The target is the putative HNH nuclease YajD, possibly a single domain of it.

Target sequence: MSKKICNYSGCANLIKLNETYCSKHSLNKNKERHKNYKVRRKDKDEQAFYNSKEWHIVRTNIIARDLGLCKVCLSKNRIRVADVVHHIIELKESRELGLRTSNLLSLCNSCHQEIHAKYRKGMVTKRNTQEELLKLIPKG

Starting nanobody, numbered sequentially rather than by an antibody scheme: EVQLVESGGGQVETGGSLRLSCQASGSRINNQPLAWFRQRPGKEREFVATIDVHTLSATYGSSVKGRFTISRDNAKSTVYLQMNSLKPEDTAVYYCYAFLGKTLSWGQGTQVTVSS

Modelled complex:
Amino acid sequence: MSKKICNYSGCANLIKLNETYCSKHSLNKNKERHKNYKVRRKDKDEQAFYNSKEWHIVRTNIIARDLGLCKVCLSKNRIRVADVVHHIIELKESRELGLRTSNLLSLCNSCHQEIHAKYRKGMVTKRNTQEELLKLIPKG
Amino acid sequence: EVQLVESGGGQVETGGSLRLSCQASGSRINNQPLAWFRQRPGKEREFVATIDVHTLSATYGSSVKGRFTISRDNAKSTVYLQMNSLKPEDTAVYYCYAFLGKTLSWGQGTQVTVSS
């Protein structure tokens, strides 16, 4: 059954081809009221990226490369299903690296949340975290 | 939907070789990622090797790199693990693994025992 990613920036929810947003991001009145003028060109640009066929292809390839598993958990000898494909250098930092396979890593939600918390602590912590994640990319 | 059957395990002396096979049945697996894991006595399962479906590029766990070789025969829906220069610490149950539509699929495992 054909599906696409929700058009809301950064959302990974799958929706039917005749829909624009998932139930969480639909244009109902309470979401519409809170989001009307927070929708920015950057949000629309990110939504377009995540809706692109190129992203869907690359994401599928990265999940396959990573065996459907969280690479951080695997590095600790734990087997955990991946939930997302994470940009090590974030999309907002470099759109140029958005499809670069050496910048993409499969993670479970728990590790993804921990990594974003580290990114928020400051630039030194963020860069150190990015360096550690790059070590988990297969060399080939 | 897909079943994975390992074979080729057994007992071998240190320095010997074994070749493991994993045959998929049911669904066609030519485009499915496949890998080998192992579980040593008293340890958690650990990654051994995987092979890219398209490029056939292989990735290995650090403890087996240089000694083990993974290969794939898409015509037979089979993945192989050639294990050379075996050590007693390679004694484990070896599992074939596939990721299929967000489902983790494991074979039943094959025992490899490396004697001193």
């Amino acid at each position: 059954m054909s599906k696409k990613i929700c058009n809301y920036s950064g959302c990974a929810n799958l929706i039917k081809l005749n829909e624009t947003y998932c139930s969480k991001h639909s244009l109902n009145k309470n979401k519409e009221r809170h989001k009307n003028y927070k929708v920015r060109r950057k949000d629309k640009d990110e939504q377009a990226f995540y809706n692109s066929k190129e992203w869907h292809i690359v994401r599928t390839n990265i999940i396959a490369r990573d065996l459907g598993l969280c690479k951080v958990c695997l590095s600790k000898n734990r087997i955990r299903v991946a939930d997302v494909v994470h940009h090590i250098i974030e999309l907002k930092e470099s759109r140029e690296l958005g499809l670069r396979t050496s910048n993409l890593l499969s993670l479970c939600n728990s590790c993804h949340q921990e990594i974003h918390a580290k990114y928020r602590k400051g630039m030194v912590t963020k860069r150190n975290t990015q360096e550690e994640l790059l070590k988990l990319i297969p060399k080939g | 939907e897909v079943q994975l059957v390992e074979s080729g395990g057994g007992q071998v002396e240190t320095g010997g070789s074994l070749r493991l096979s994993c045959q998929a049945s049911g669904s066609r697996i030519n485009n499915q990622p496949l890998a080998w894991f192992r579980q040593r006595p008293g340890k958690e399962r650990e990654f051994v090797a995987t092979i890219d479906v398209h490029t056939l590029s292989a990735t290995y766990g650090s403890s087996v790199k240089g000694r083990f070789t993974i290969s794939r025969d898409n015509a037979k829906s089979t993945v192989y693990l050639q294990m050379n220069s075996l050590k007693p610490e390679d004694t484990a149950v070896y599992y074939c693994y596939a990721f299929l539509g967000k489902t983790l699929s494991w074979g039943q495992g094959t025992q490899v025992t490396v004697s001193s």

All structures and binding outcomes here are predictions from a modelled interface, not measurements.

## Candidate 1: position 99

What happens with tyrosine in place of Phe99, in the nanobody's CDR3 loop?

Prediction: Binding is essentially unchanged, and the starting design stays. Either ring rests against target Ile63, Leu67 and Gly68, and the added hydroxyl finds no hydrogen-bond partner there. Nanobody Phe47 picks up target Leu74, without evident benefit.

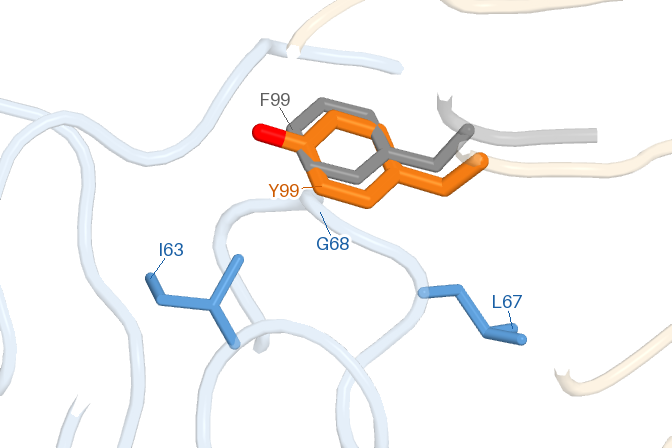
Tyrosine (orange) in place of Phe99 (gray), with target Ile63, Leu67 and Gly68 (blue). In every panel, a dashed line is a polar contact in that particular model; the discussion ignores those that don't recur across predictions.

## Candidate 2: position 58

Does glycine in place of Ala58, in CDR2, matter?

Prediction: Affinity stays about the same, so Ala58 remains. Neither residue keeps steady contact with the target, which probably makes the methyl group dispensable.

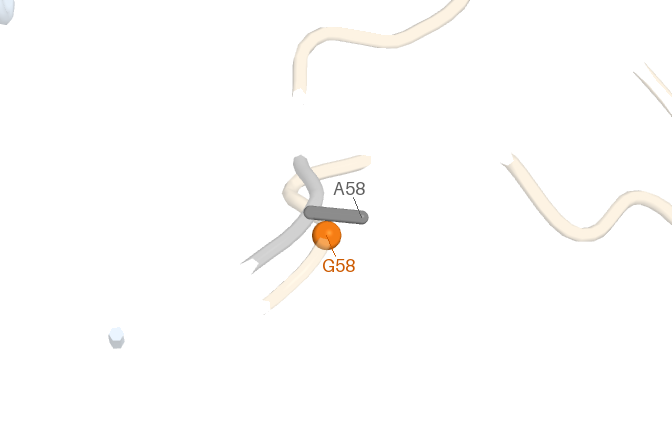
Glycine in place of Ala58, with no target residue near enough to draw.

## Candidate 3: position 97

How does CDR3 take to tryptophan in place of Tyr97?

Prediction: Binding is greatly reduced, and the mutation is dropped. Tyr97 lies against target Leu67 and Leu69 and hydrogen-bonds to the Leu67 backbone. With tryptophan, the complex cannot be modelled reliably. The larger ring lacks the hydroxyl and probably cannot reproduce that combination of fit and bonding.

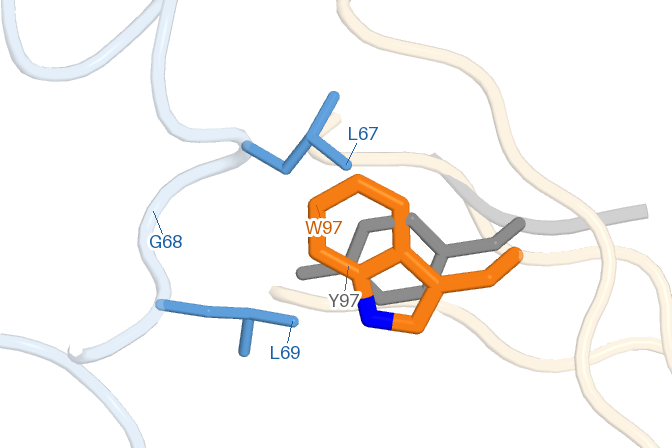
Tryptophan in place of Tyr97, beside target Leu67, Gly68 and Leu69.

## Candidate 4: positions 33 and 99

What about glutamine in place of Pro33, in CDR1, with tyrosine in place of Phe99?

Prediction: The modelled interaction gets stronger, making this the best design so far. Gln33 keeps proline's contact with target Ala64 but lets go of Leu67, while Tyr99 adds Ala64 to its neighbours. Nanobody Ser57 gains a hydrogen bond to the target's Lys139 backbone, Phe47 trades target Leu67 for Leu74, and Leu104 loosens from target Val81. Tyr99 alone was neutral, so the gain likely comes from Gln33 or the pairing.

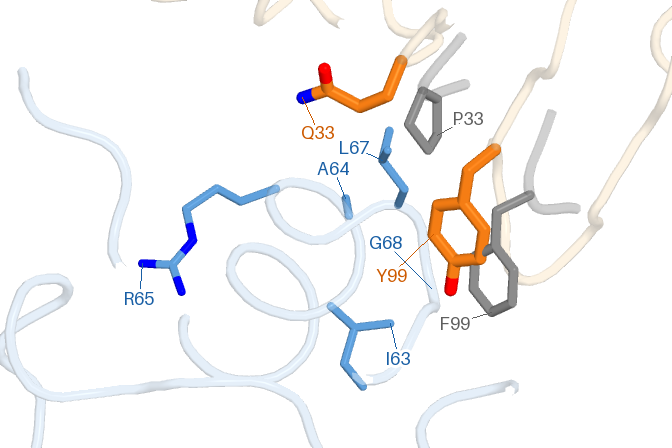
Glutamine in place of Pro33 and tyrosine in place of Phe99, near target Ile63, Ala64, Leu67 and Gly68.

## Candidate 5: positions 33 and 97

What follows from tyrosine in place of Gln33 and asparagine in place of Tyr97?

Prediction: The candidate ranks far worse and is set aside. No dependable binding arrangement emerges. Asparagine is probably too short and polar to cover target Leu67 and Leu69 as Tyr97 does, though a bulky ring beside target Ala64 could also be responsible.

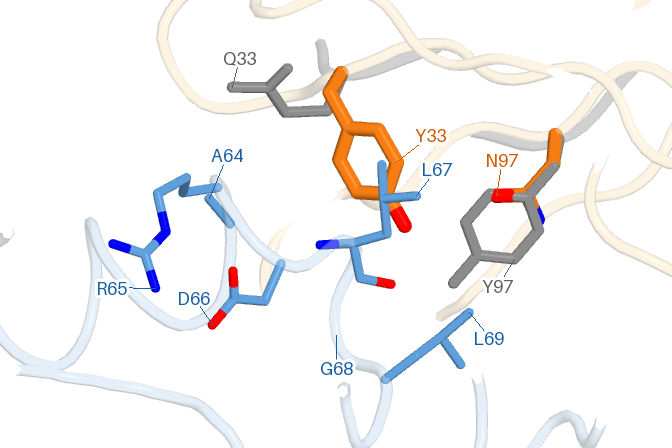
Tyrosine in place of Gln33 and asparagine in place of Tyr97, overlaid on the earlier design's pose near target Ala64, Leu67 and Leu69.

## Candidate 6: positions 59 and 99

Where do isoleucine in place of Thr59, in CDR2, and phenylalanine in place of Tyr99 lead?

Prediction: Affinity decreases, so neither is kept. Ile59 settles against target Pro138, which threonine only grazes, and Phe99 retains tyrosine's contacts. Nanobody Phe37 gains target Leu69, but Ser57 loses its hydrogen bond to target Lys139. That loss may matter, though neither mutation can be singled out.

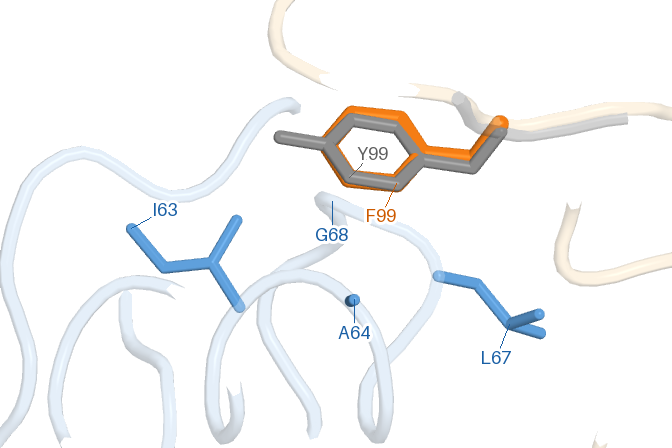
Phenylalanine in place of Tyr99, with target Ile63, Ala64, Leu67 and Gly68.

## Candidate 7: positions 52 and 99

What is the effect of tryptophan in place of Asp52, in CDR2, plus valine in place of Tyr99?

Prediction: The modelled interaction gets much weaker, and both are discarded. Aspartate hardly reaches target Arg65, whereas Trp52 meets both Ala64 and Arg65. Val99, however, holds only target Leu67, giving up Ile63, Ala64 and Gly68, and nanobody Arg45 loses target Ile79. Losing the broad ring is a plausible cause, but Trp52 may contribute.

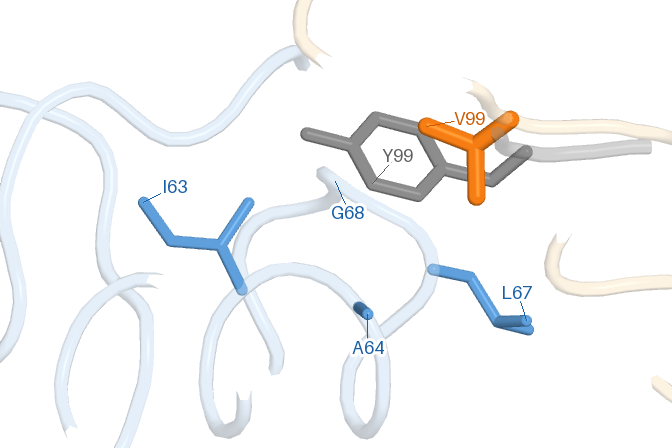
Valine in place of Tyr99, with target Ile63, Ala64, Leu67 and Gly68.

## Candidate 8: position 57

How does isoleucine in place of Ser57, in CDR2, fare?

Prediction: Binding is improved, and this becomes the best design so far. Serine's hydrogen bond to the target's Lys139 backbone gives way to packing along Pro138, Lys139 and Gly140, at the end of the target chain. A branched, nonpolar side chain seems to gain more by covering this stretch than serine does from a bond that competes with water.

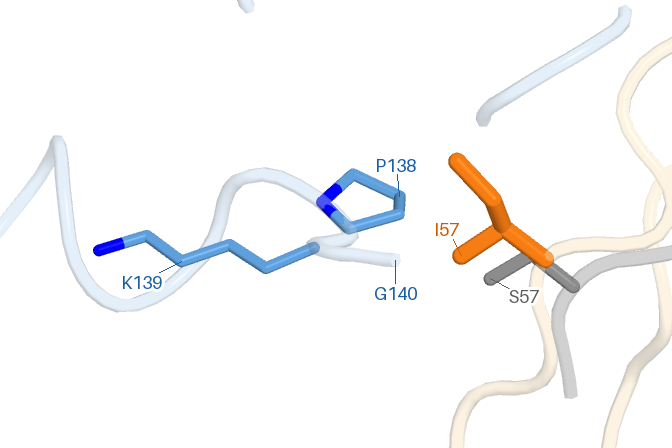
Isoleucine in place of Ser57, beside target Pro138, Lys139 and Gly140.

## Candidate 9: positions 57 and 97

What comes of tryptophan in place of Ile57 and methionine in place of Tyr97?

Prediction: Affinity decreases sharply, so Ile57 and Tyr97 stay. Trp57 keeps target Pro138 and Lys139 but misses Gly140. Met97 still touches target Leu67, yet loses Leu69 and the backbone hydrogen bond, plausibly the larger cost. Nanobody Gln33 and Thr55 gain target Arg65 and Gly140 respectively, while Glu46 loses target Asn77.

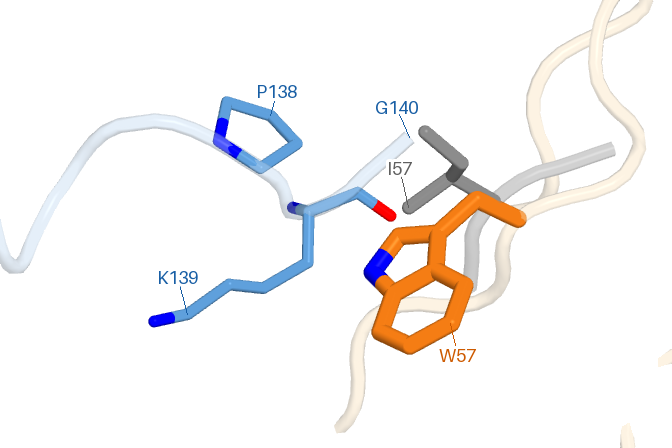
Tryptophan in place of Ile57, with target Pro138, Lys139 and Gly140.

## Candidate 10: positions 58 and 104

Do proline in place of Ala58 and histidine in place of Leu104, in CDR3, make a difference?

Prediction: The design ranks about the same, and neither is adopted. Pro58 just brushes target Lys139. His104 meets target Gly68, where leucine only skims Leu67 and Val81. Both positions appear peripheral.

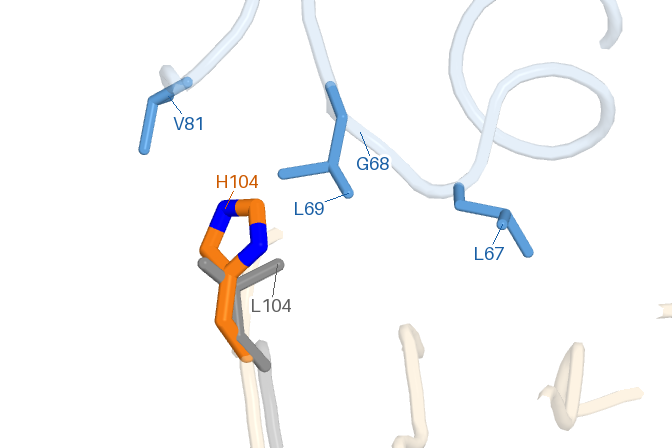
Histidine in place of Leu104, near target Leu67, Gly68, Leu69 and Val81.

## Candidate 11: positions 97 and 99

What if CDR3 carries asparagine in place of Tyr97 and arginine in place of Tyr99?

Prediction: This pair is far inferior by the score and goes no further. Its placement on the target is uncertain. The two rings that flank target Leu67 give way to a polar and a charged side chain, both likely poor partners for this largely nonpolar patch.

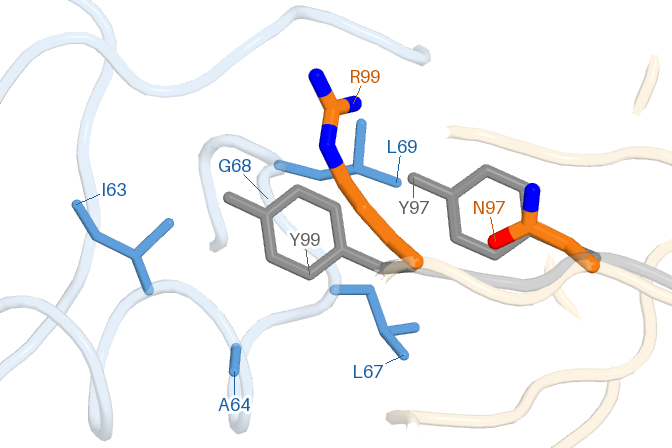
Asparagine in place of Tyr97 and arginine in place of Tyr99, overlaid on the earlier design's pose near target Ile63, Leu67 and Leu69.

## Candidate 12: positions 97 and 99

And phenylalanine in place of Tyr97, with arginine in place of Tyr99?

Prediction: Binding is greatly reduced, so both tyrosines remain. Again, no trustworthy complex emerges. Phenylalanine preserves the ring but cannot hydrogen-bond to the target's Leu67 backbone. Because Arg99 comes along, the hydroxyl's own worth stays unresolved.

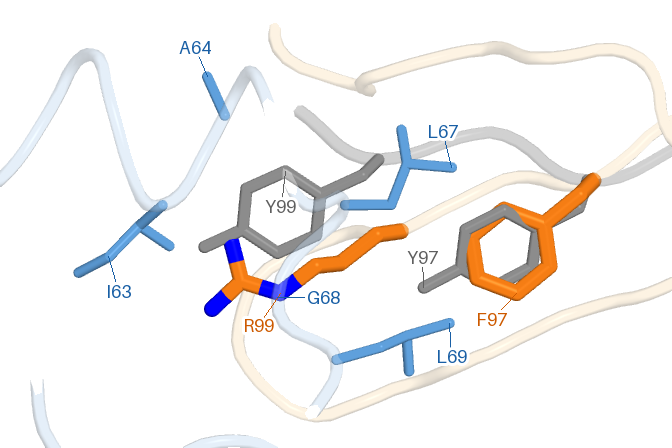
Phenylalanine in place of Tyr97 and arginine in place of Tyr99, near target Ile63, Leu67 and Leu69.

## Candidate 13: positions 33 and 97

How do phenylalanine in place of Gln33 and arginine in place of Tyr97 compare?

Prediction: The modelled interaction gets far weaker, and the pair is left behind. The nanobody's position is too uncertain to assign contacts. Arginine may put a charge against target Leu67 and Leu69, and Phe33 may crowd target Ala64, but their effects cannot be separated.

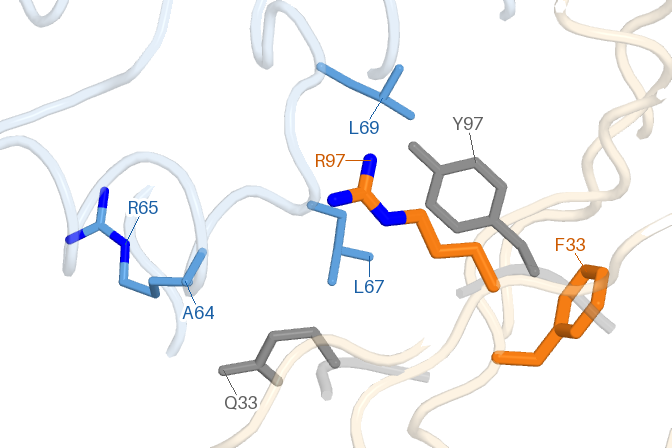
Phenylalanine in place of Gln33 and arginine in place of Tyr97, near target Ala64, Arg65, Leu67 and Leu69.

## Candidate 14: position 99

What does leucine in place of Tyr99 do?

Prediction: Affinity decreases, and Tyr99 is retained. Leucine holds target Leu67 and Gly68 but loses Ile63 and Ala64 on the adjoining helix. This single mutation suggests that the position needs a ring's reach as well as nonpolar character.

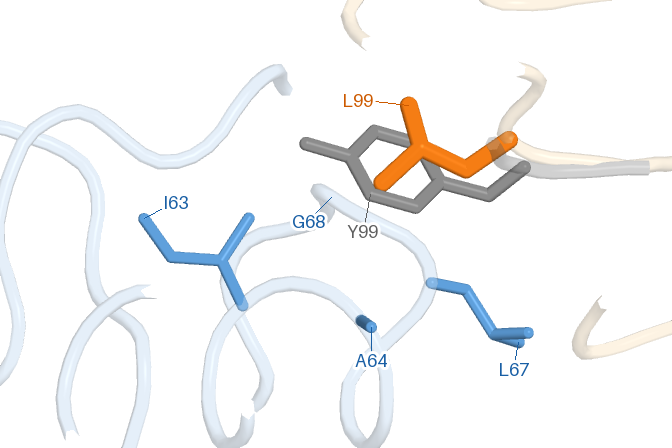
Leucine in place of Tyr99, with target Ile63, Ala64, Leu67 and Gly68.

## Candidate 15: position 104

What about histidine in place of Leu104 on its own?

Prediction: Binding is effectively unchanged, so Leu104 stays. Histidine replaces leucine's glancing contacts with firmer ones to target Gly68 and Val81. Extra contact at this edge apparently adds little.

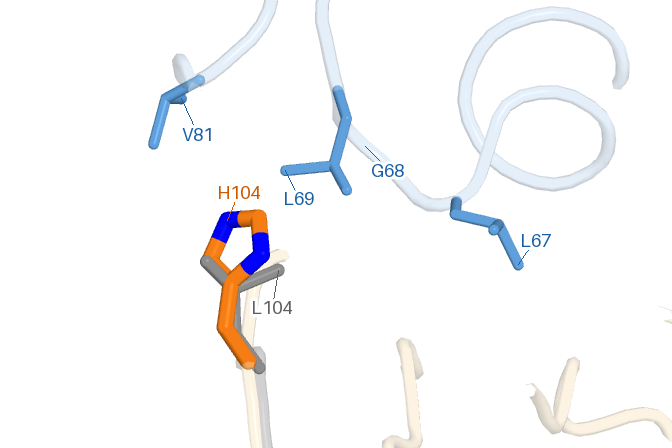
Histidine in place of Leu104, beside target Leu67, Gly68, Leu69 and Val81.

## Candidate 16: positions 32 and 50

What happens with valine in place of Gln32, in CDR1, and histidine in place of Thr50, in CDR2?

Prediction: Affinity increases, and both are carried forward. Position 32 has no steady target contact before or after. His50 rests on target Leu67, as threonine does, and nanobody Thr59 now sits against target Pro138. The imidazole ring might cover Leu67 better, but the contacts do not clearly explain the gain or assign it to either mutation.

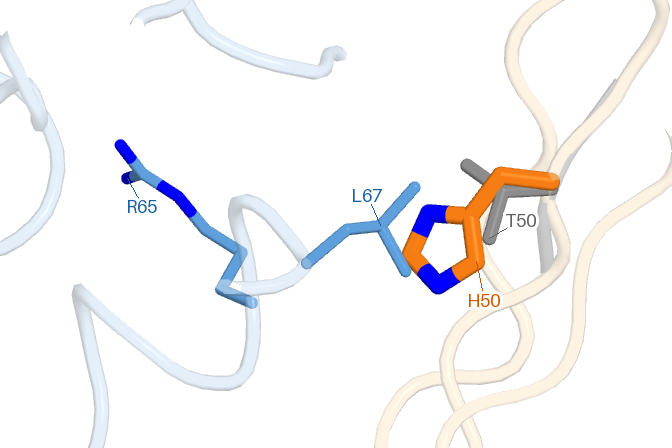
Histidine in place of Thr50, near target Arg65 and Leu67.

## The resulting design

Candidate 16 is the best overall. It carries Val32, Gln33, His50, Ile57 and Tyr99, ranks far better than the starting nanobody, and has a confidently modelled interface.

Final sequence: EVQLVESGGGQVETGGSLRLSCQASGSRINNVQLAWFRQRPGKEREFVAHIDVHTLIATYGSSVKGRFTISRDNAKSTVYLQMNSLKPEDTAVYYCYAYLGKTLSWGQGTQVTVSS

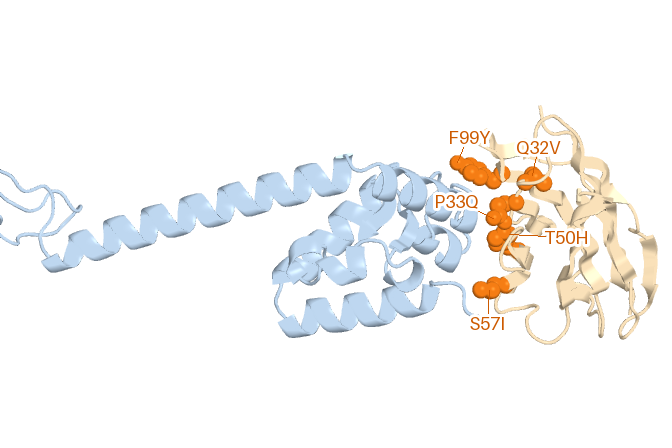
The final complex, with the target pale blue, the nanobody pale orange and side chains that differ from the start as orange spheres.

## What this target wants

The predictions favor a binder that surrounds target Leu67, here with Ala35, His50, Tyr97 and Tyr99. Position 97 suits tyrosine, which combines leucine packing with a backbone hydrogen bond. Position 99 suits an aromatic ring spanning target Ile63, Ala64, Leu67 and Gly68, with nanobody Gln33 also meeting Ala64.

At the target's Pro138 to Gly140 tail, the predictions prefer nonpolar isoleucine to serine at nanobody position 57, with Thr59 alongside. Framework residues Phe37, Arg45, Glu46, Phe47 and Trp106 cover the target's Leu74, Asn77 and Ile79 patch, though none was varied. Nanobody positions 58 and 104 tolerate the changes tried without gaining from them.

The predictions argue against replacing Tyr97: every candidate that does so ranks far worse, although only tryptophan was tried alone. They also disfavor smaller aliphatic side chains at position 99. Arginine at 99 and large rings at 33, 52 or 57 appear only in poorly ranked pairs, so their individual effects remain uncertain.